# Side-chain changes in a nanobody against a GYD domain

The target was a protein of the GYD domain superfamily.

Target sequence: MYKNPLKIFSNIVWFVVLSKLTDEGAKTLKEKPERVKEVNKELESYGVRVVYQFVTFGEYDFVNIVEVDRPENLLRALIEINSRGSVRTTTLYAFPVDEAIKALKSQT

Starting nanobody, numbered sequentially along the chain: QLQLVESGGGLVQAGGSLRLSCTASGSTVEAGWFRQGPGKEREFVAFILWFMGTTYYADSVKGRFTISRDNAKNTLYLQMNSLKSEDTAVYYCAAETVEDLDKSVWGKGTRVTVSS

Backbone model:
Amino acid sequence: MYKNPLKIFSNIVWFVVLSKLTDEGAKTLKEKPERVKEVNKELESYGVRVVYQFVTFGEYDFVNIVEVDRPENLLRALIEINSRGSVRTTTLYAFPVDEAIKALKSQT
Amino acid sequence: QLQLVESGGGLVQAGGSLRLSCTASGSTVEAGWFRQGPGKEREFVAFILWFMGTTYYADSVKGRFTISRDNAKNTLYLQMNSLKSEDTAVYYCAAETVEDLDKSVWGKGTRVTVSS
């Protein structure tokens, strides 16, 4: 019996997407900050669900915690977004901590 | 350790409205409402990504039900309008936390009866 009743999004894979704005992206953000919400809608259309999103100060400008049913969904979205010249992304494959703990403890 | 407590169920006439609440004892990442009607399997009703507020609905309730949350109160809501007899069910809230995303926590359920 499944213990996860939220089966709508089964086979969830997590990623942390770190973004740096290009000069062009920074101008766009200054002039039209709501563009961030438009990008979020585009990510949803690729099947990329943004669970957490932060504007950050430092080496990166955005941190997005995302989930997908298939990693290919994120691949297609990131290629499209990076091709526009507004951001450059660095992507980390991520495990929820409890899943990582279970994987490290698995044995007979 | 996460606990969920539903409230707001009851008897209501067809065409009426009810608002269900689900108070969580801690923060959630994803949360939703499910229901189980007499002699039926549990089915999805509505779901919310807590932080971003993105919502999803079963086709059978779109336009009639609205899921929402109050972050300050750790409370999930389901506003049910234009109720129909087929909405009669025990309604459950369910949630996941960042600490254990492969393990869901369920409430005890609240009964909704829609009379004609």
């Amino acid at each position: 019996m499944y213990k996860n009743p939220l089966k709508i999004f089964s086979n969830i894979v997590w990623f942390v997407v770190l973004s740096k704005l290009t000069d062009e992206g920074a101008k766009t953000l200054k002039e039209k900050p709501e563009r961030v919400k438009e990008v979020n809608k585009e990510l949803e259309s690729y099947g990329v669900r943004v669970v957490y999103q932060f504007v950050t100060f430092g080496e990166y400008d955005f941190v997005n915690i995302v989930e997908v049913d298939r990693p290919e969904n994120l691949l297609r979205a990131l290629i499209e977004i990076n091709s526009r010249g507004s951001v450059r992304t660095t992507t980390l494959y991520a495990f929820p901590v409890d899943e990582a703990i279970k994987a490290l403890k698995s044995q007979t | 350790q996460l606990q969920l407590v539903e409230s707001g169920g009851g008897l209501v006439q067809a065409g009426g409205s009810l608002r269900l609440s689900c108070t969580a004892s801690g923060s959630t990442v994803e949360a939703g409402w499910f229901r189980q009607g007499p002699g039926k399997e549990r089915e999805f009703v509505a779901f919310i990504l807590w932080f971003m507020g993105t919502t999803y609905y079963a086709d059978s309730v779109k336009g009639r039900f609205t899921i929402s949350r109050d972050n300050a109160k750790n409370t999930l809501y389901l506003q049910m309008n234009s109720l129909k007899s087929e909405d009669t069910a025990v309604y459950y809230c369910a949630a996941e936390t960042v600490e254990d995303l492969d393990k869901s926590v369920w409430g005890k359920g609240t009964r909704v009866t829609v009379s004609s």

All structures and binding effects described here were predicted by computation, and none was measured in a laboratory.

## 1. Met52 to Gln

The Met52 to Gln variant was predicted to bind less avidly than the starting design. The binder's methionine had packed against target strand residues Val50, Val51, Tyr52 and Gln53, whereas the variant could not be placed reliably. Glutamine has a similar length, but its polar amide probably suited this largely nonpolar patch less well.

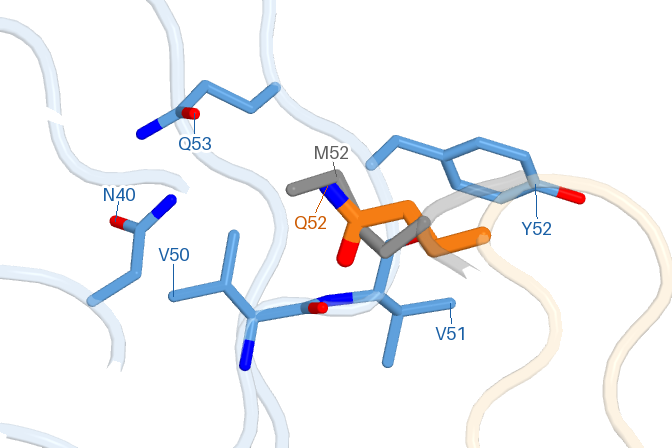
Met52 to Gln, with the old side chain gray, the new one orange, and target Asn40 and Val50 through Gln53 blue. Throughout, dashed lines are the polar contacts of just the one model drawn; the text counts only contacts that most of the models share.

## 2. Asp100 to Ser

Following the change of Asp100 to Ser, the binder was expected to bind more tightly. The aspartate had lain near target Asp98, while serine made no lasting contact, so relief of charge repulsion was the likely benefit. Binder Phe51 lost its packing against target Gln53, as did binder Glu96 against target Leu6, yet Ser100 was carried forward.

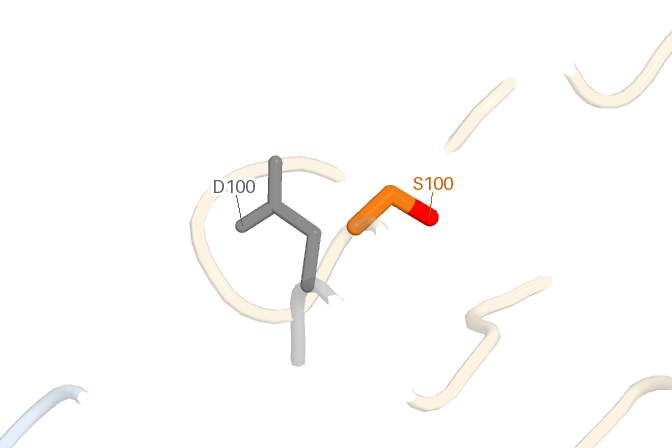
Asp100 to Ser, with the old binder laid onto the new pose and no target residue near enough to draw.

## 3. Met52 to Thr

As modelled, Met52 to Thr was a large loss for binding. No dependable complex emerged. Threonine, short and branched, probably could not cover the target strand from Val50 to Gln53 as methionine had.

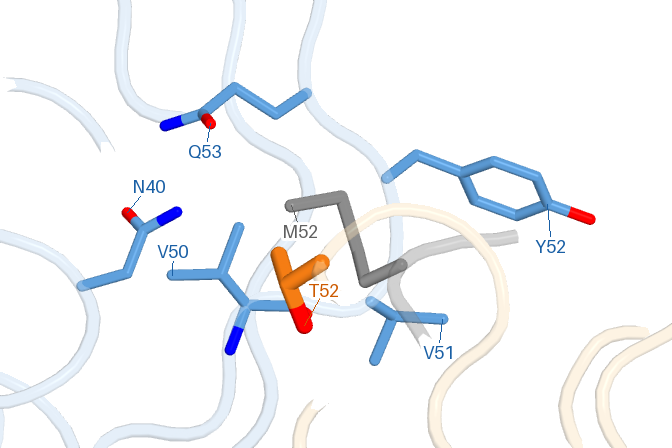
Met52 to Thr beside target Asn40 and Val50 through Gln53.

## 4. Met52 to Lys

Met52 to Lys made the computed binding far worse. Methionine's packing along the target strand gave way to an uncertain placement. Lysine is also long and flexible, but taking the same site would probably have stripped water from its charged tip.

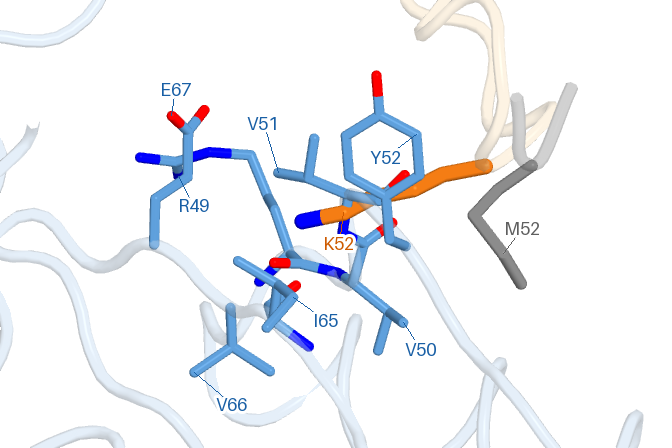
Met52 to Lys, laid onto the earlier pose, near target Arg49 through Tyr52 and Ile65 through Glu67.

## 5. Phe51 to Val

Against the best design so far, Phe51 to Val was predicted to leave a much poorer binder. The ring had rested against target Tyr52 and Phe54, and without it no convincing binding mode was found. Valine is hydrophobic too, but apparently lacked the reach and flat surface needed for these aromatic partners.

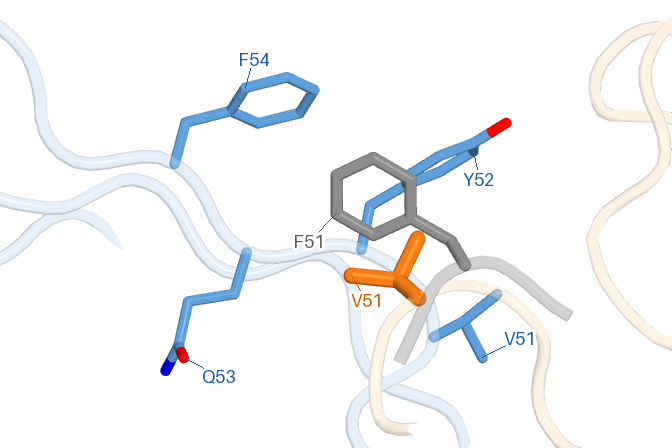
Phe51 to Val beside target Val51, Tyr52, Gln53 and Phe54.

## 6. Leu101 to Lys

Leu101 to Lys merited a look because it impaired predicted binding. Leucine had no persistent contact in this comparison, while lysine packed against target Trp14 and formed a salt bridge with target Glu67. Binder Phe47 and Glu96 also gained packing against target Phe9 and Leu6, respectively. These added contacts did not explain the loss, and leucine stayed.

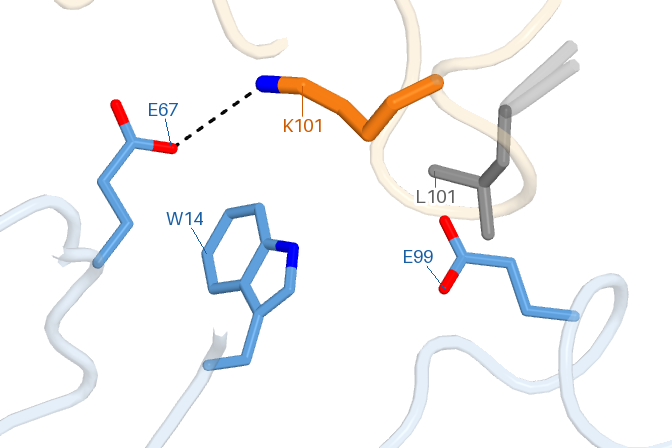
Leu101 to Lys near target Trp14, Glu67 and Glu99, with the old binder laid onto the new pose.

## 7. Glu30 to Tyr

The Glu30 to Tyr variant was expected to bind about as avidly as the best design so far. Glutamate had sat near the like charge of target Glu67. Tyrosine hydrogen-bonded to that residue and packed against both it and target Trp14. The seemingly better chemistry brought no clear advantage, and the change was not kept.

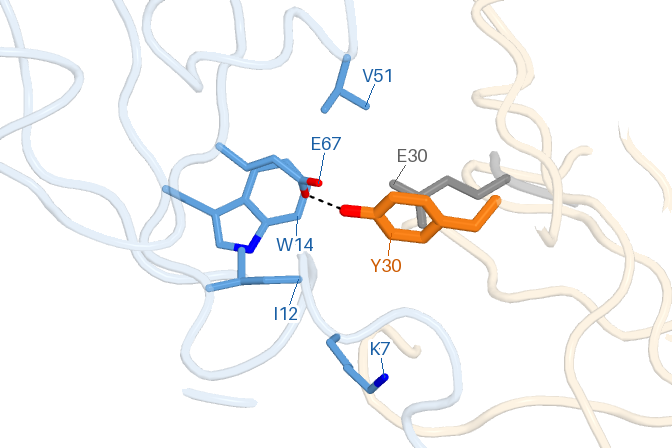
Glu30 to Tyr among target Lys7, Ile12, Trp14, Val51 and Glu67.

## 8. Phe47 to Val

After Phe47 was changed to Val, the binder was predicted to bind far less tightly. Its position on the target became uncertain. Phe47 had no stable contact in this comparison, although it had met target Leu6 and Phe9 in the starting design. The ring may have helped shape the binding face, but the contacts left the cause open.

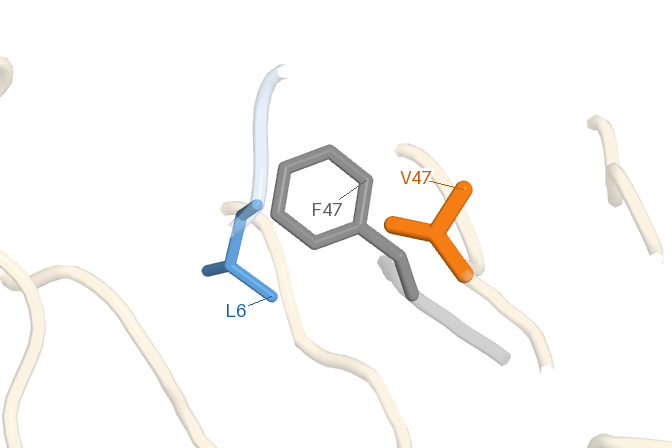
Phe47 to Val beside target Leu6.

## 9. Val29 to Met

In the predictions, Val29 to Met was a heavy loss for binding. Valine had only grazed target Val51 and Tyr52, and the variant yielded no trustworthy complex. The longer side chain may have crowded that strand or disturbed the binder's own loop.

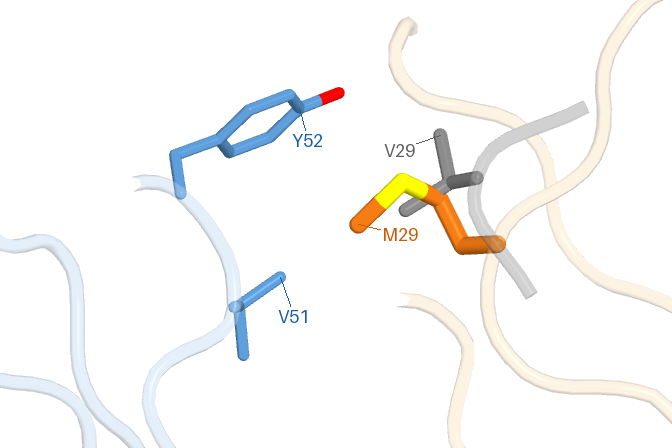
Val29 to Met beside target Val51 and Tyr52.

## 10. Met52 to Phe

Met52 to Phe made the nanobody bind far worse in the model. No reliable arrangement replaced methionine's fit against target Val50 through Gln53. Hydrophobicity alone therefore seemed insufficient, perhaps because a rigid ring could not follow the surface as a flexible chain could.

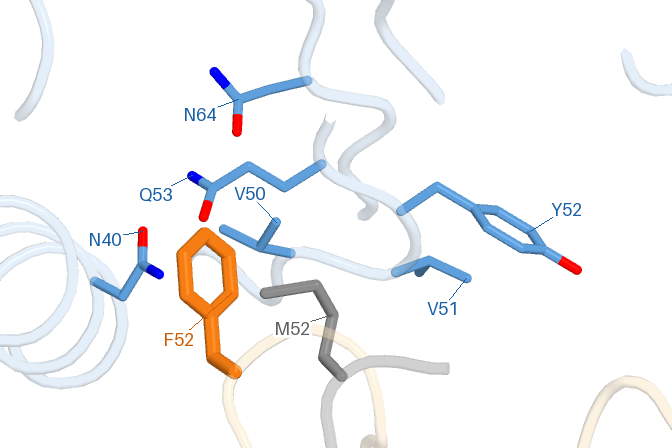
Met52 to Phe, laid onto the earlier pose, near target Asn40, Val50 through Gln53 and Asn64.

## 11. Asp102 to Asn

Compared with the best design so far, Asp102 to Asn was predicted to give a better binder. Aspartate had no consistent partner in that design. Asparagine packed against target Ile12 and hydrogen-bonded to its backbone and to target Trp14, plausibly because an amide can donate hydrogen bonds as well as accept them. The binder also shifted, bringing its Phe47 onto target Phe9 and taking its Trp106 off target Pro5. Asn102 was carried forward with Ser100.

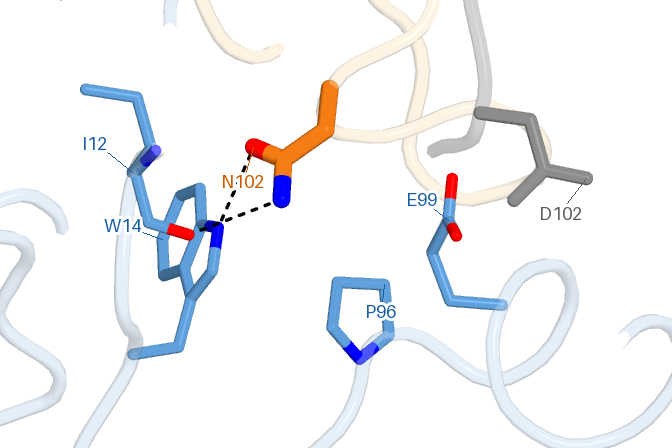
Asp102 to Asn near target Ile12, Trp14, Pro96 and Glu99, with the old binder laid onto the new pose.

## 12. Met52 to Ile

Met52 to Ile was instructive because it severely impaired modelled binding. Methionine had still lain along target Val50 through Gln53, but the variant found no credible placement. Isoleucine is similar in size and also nonpolar, which suggested that its branch near the backbone was the difficulty.

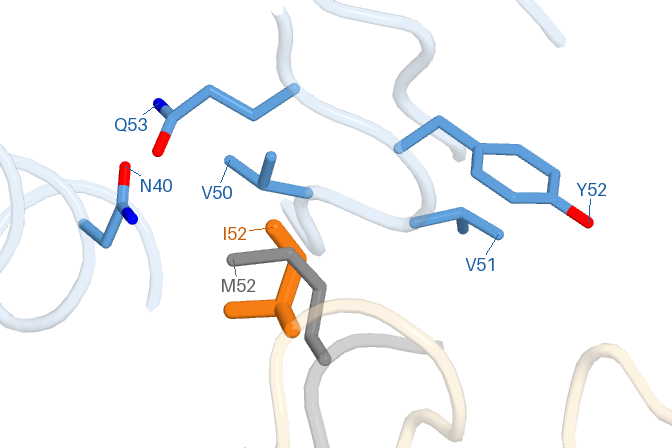
Met52 to Ile beside target Asn40 and Val50 through Gln53.

## 13. Thr28 to Ile

The Thr28 to Ile variant was predicted to bind much as the best design so far did. Threonine had merely brushed target Tyr52, and isoleucine made no sustained contact. The position appeared peripheral, and threonine was retained.

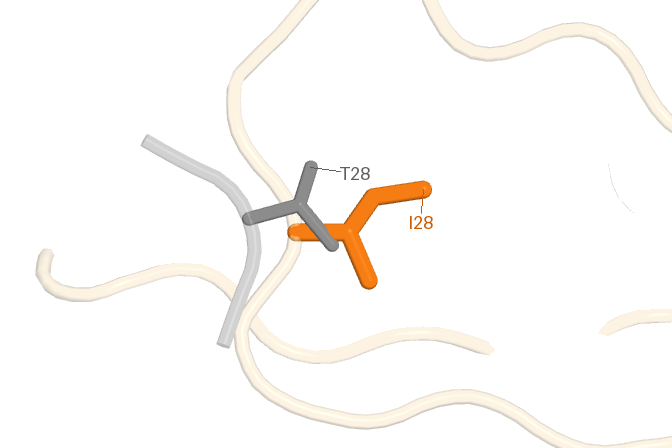
Thr28 to Ile, with no target residue near enough to draw.

## 14. Leu49 to Asp

With Leu49 changed to Asp, the binder was expected to hold the target far less tightly. Leucine had made only glancing contact with target Arg49, Val50 and Glu67, yet the variant had no well-defined binding mode. A partly buried carboxylate near target Glu67 could have been costly, as could lost packing within the binder.

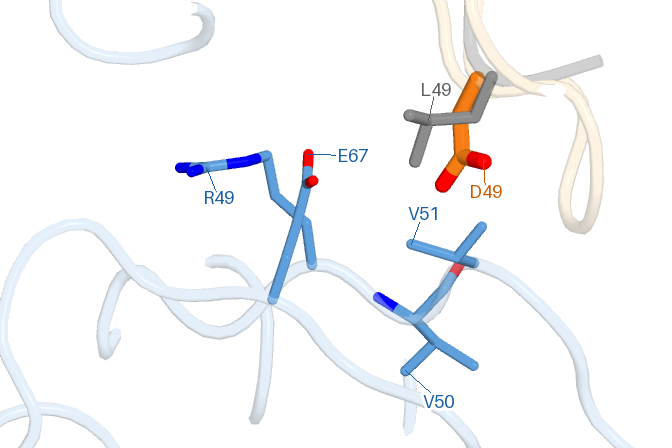
Leu49 to Asp, laid onto the earlier pose, near target Arg49, Val50, Val51 and Glu67.

## 15. Glu96 to Ser

By computation, Glu96 to Ser was a gain for binding. Both side chains packed against target Phe9, and the new contact lay elsewhere, in a hydrogen bond from binder Ser100 to target Asp98. A small neutral residue may have sat more easily beside the ring and let the binder's loop settle. Ser96 joined the retained changes.

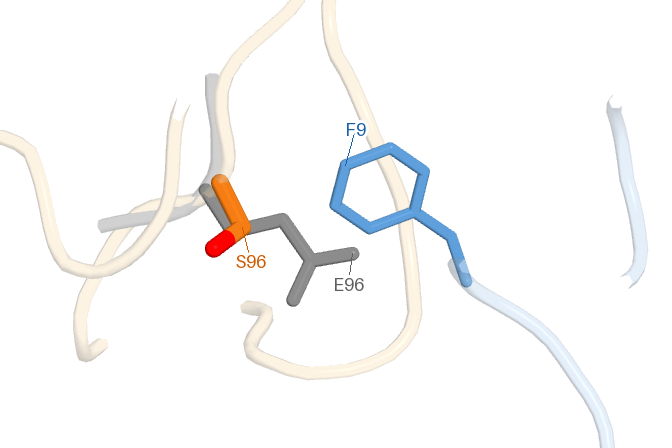
Glu96 to Ser beside target Phe9.

## 16. Ser104 to Asp

Ser104 to Asp made little difference to predicted binding. Serine had packed against target Phe9, whereas aspartate met target Leu6, and binder Phe34 gained contact with target Asn4. The exchange appeared roughly even, and serine stayed.

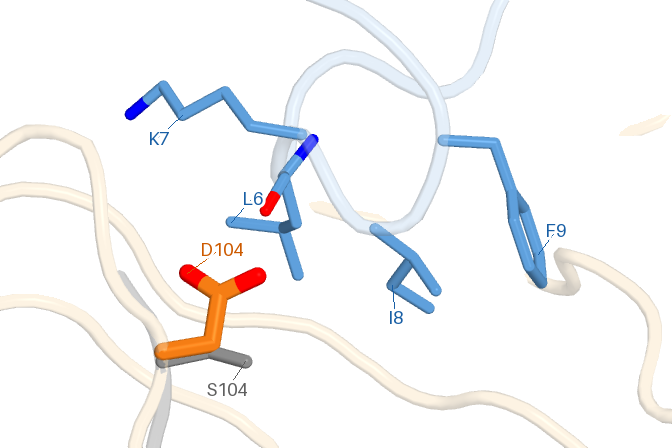
Ser104 to Asp beside target Leu6 through Phe9.

## 17. Met52 to Leu

Relative to the best design so far, Met52 to Leu was predicted to leave a poorer binder. Leucine preserved packing against target Val50 and Gln53 but lost it against target Val51 and Tyr52. Its forked end apparently reproduced only part of methionine's fit.

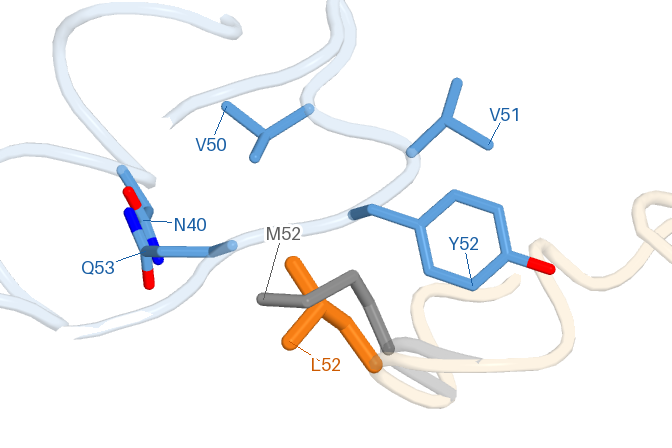
Met52 to Leu beside target Asn40 and Val50 through Gln53.

## 18. Phe51 to Tyr

Phe51 to Tyr was of interest because it left computed binding about the same. Tyrosine maintained packing against target Tyr52, though not against target Phe54. Set beside the valine variant, this suggested that either aromatic ring could serve. Phenylalanine was kept.

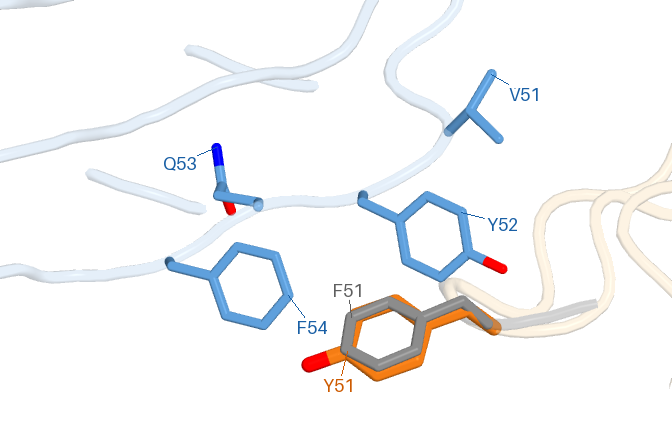
Phe51 to Tyr beside target Val51 through Phe54.

## 19. Asn102 to Glu

The Asn102 to Glu variant was expected to bind less avidly than the best design so far. Asparagine had hydrogen-bonded to the target's Ile12 backbone, Trp14 and Glu99. Glutamate lost those bonds and pressed a like charge against target Glu99, which probably accounted for the decline.

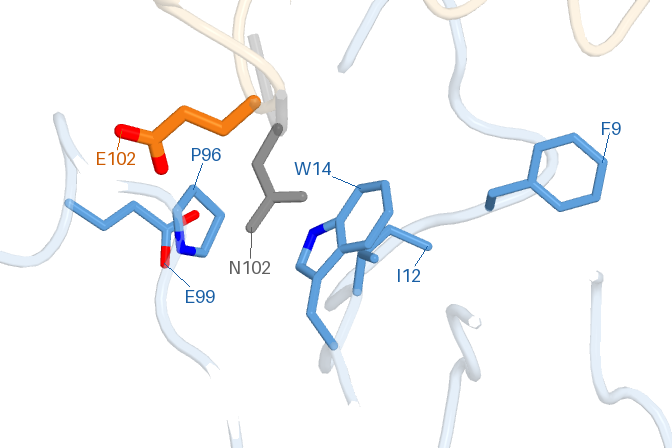
Asn102 to Glu among target Phe9, Ile12, Trp14, Pro96 and Glu99.

## The best design and the target's preferences

The best design overall was variant 15, combining Asp100 to Ser, Asp102 to Asn and Glu96 to Ser. It was predicted to bind far better than the starting design, although its interface was modelled with only moderate confidence.

Final sequence: QLQLVESGGGLVQAGGSLRLSCTASGSTVEAGWFRQGPGKEREFVAFILWFMGTTYYADSVKGRFTISRDNAKNTLYLQMNSLKSEDTAVYYCAASTVESLNKSVWGKGTRVTVSS

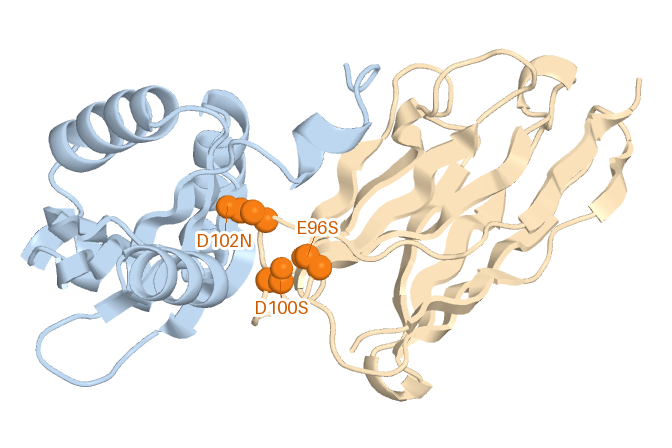
The final complex, with the target pale blue, the binder pale orange and the changed side chains as orange spheres.

The predictions favored a closely fitted nonpolar contact with the target strand from Val50 to Phe54. Binder position 52 did best with flexible, unbranched methionine, and position 51 with an aromatic ring. Elsewhere, binder Phe34, Phe44 and Phe47 covered the target helix around Ile8 and Phe9, and binder Tyr56 hydrogen-bonded to target Glu44. Of these, only Phe47 was varied, and valine was a poor substitute.

In the binder's loop from 96 to 102, the predictions favored neutral residues: serine at 96 and 100, leucine at 101 against target Trp14 and Pro96, and a hydrogen-bonding asparagine at 102. Each retained change removed a negative charge, although removing one at binder position 30 or adding one at 104 mattered little.

The predictions disfavored acids facing target Asp98 and Glu99, lysine at binder position 101, and every tested replacement of Met52. They also weighed heavily against methionine for binder Val29 and aspartate for binder Leu49, so light contact with the target did not mark a position as free to change.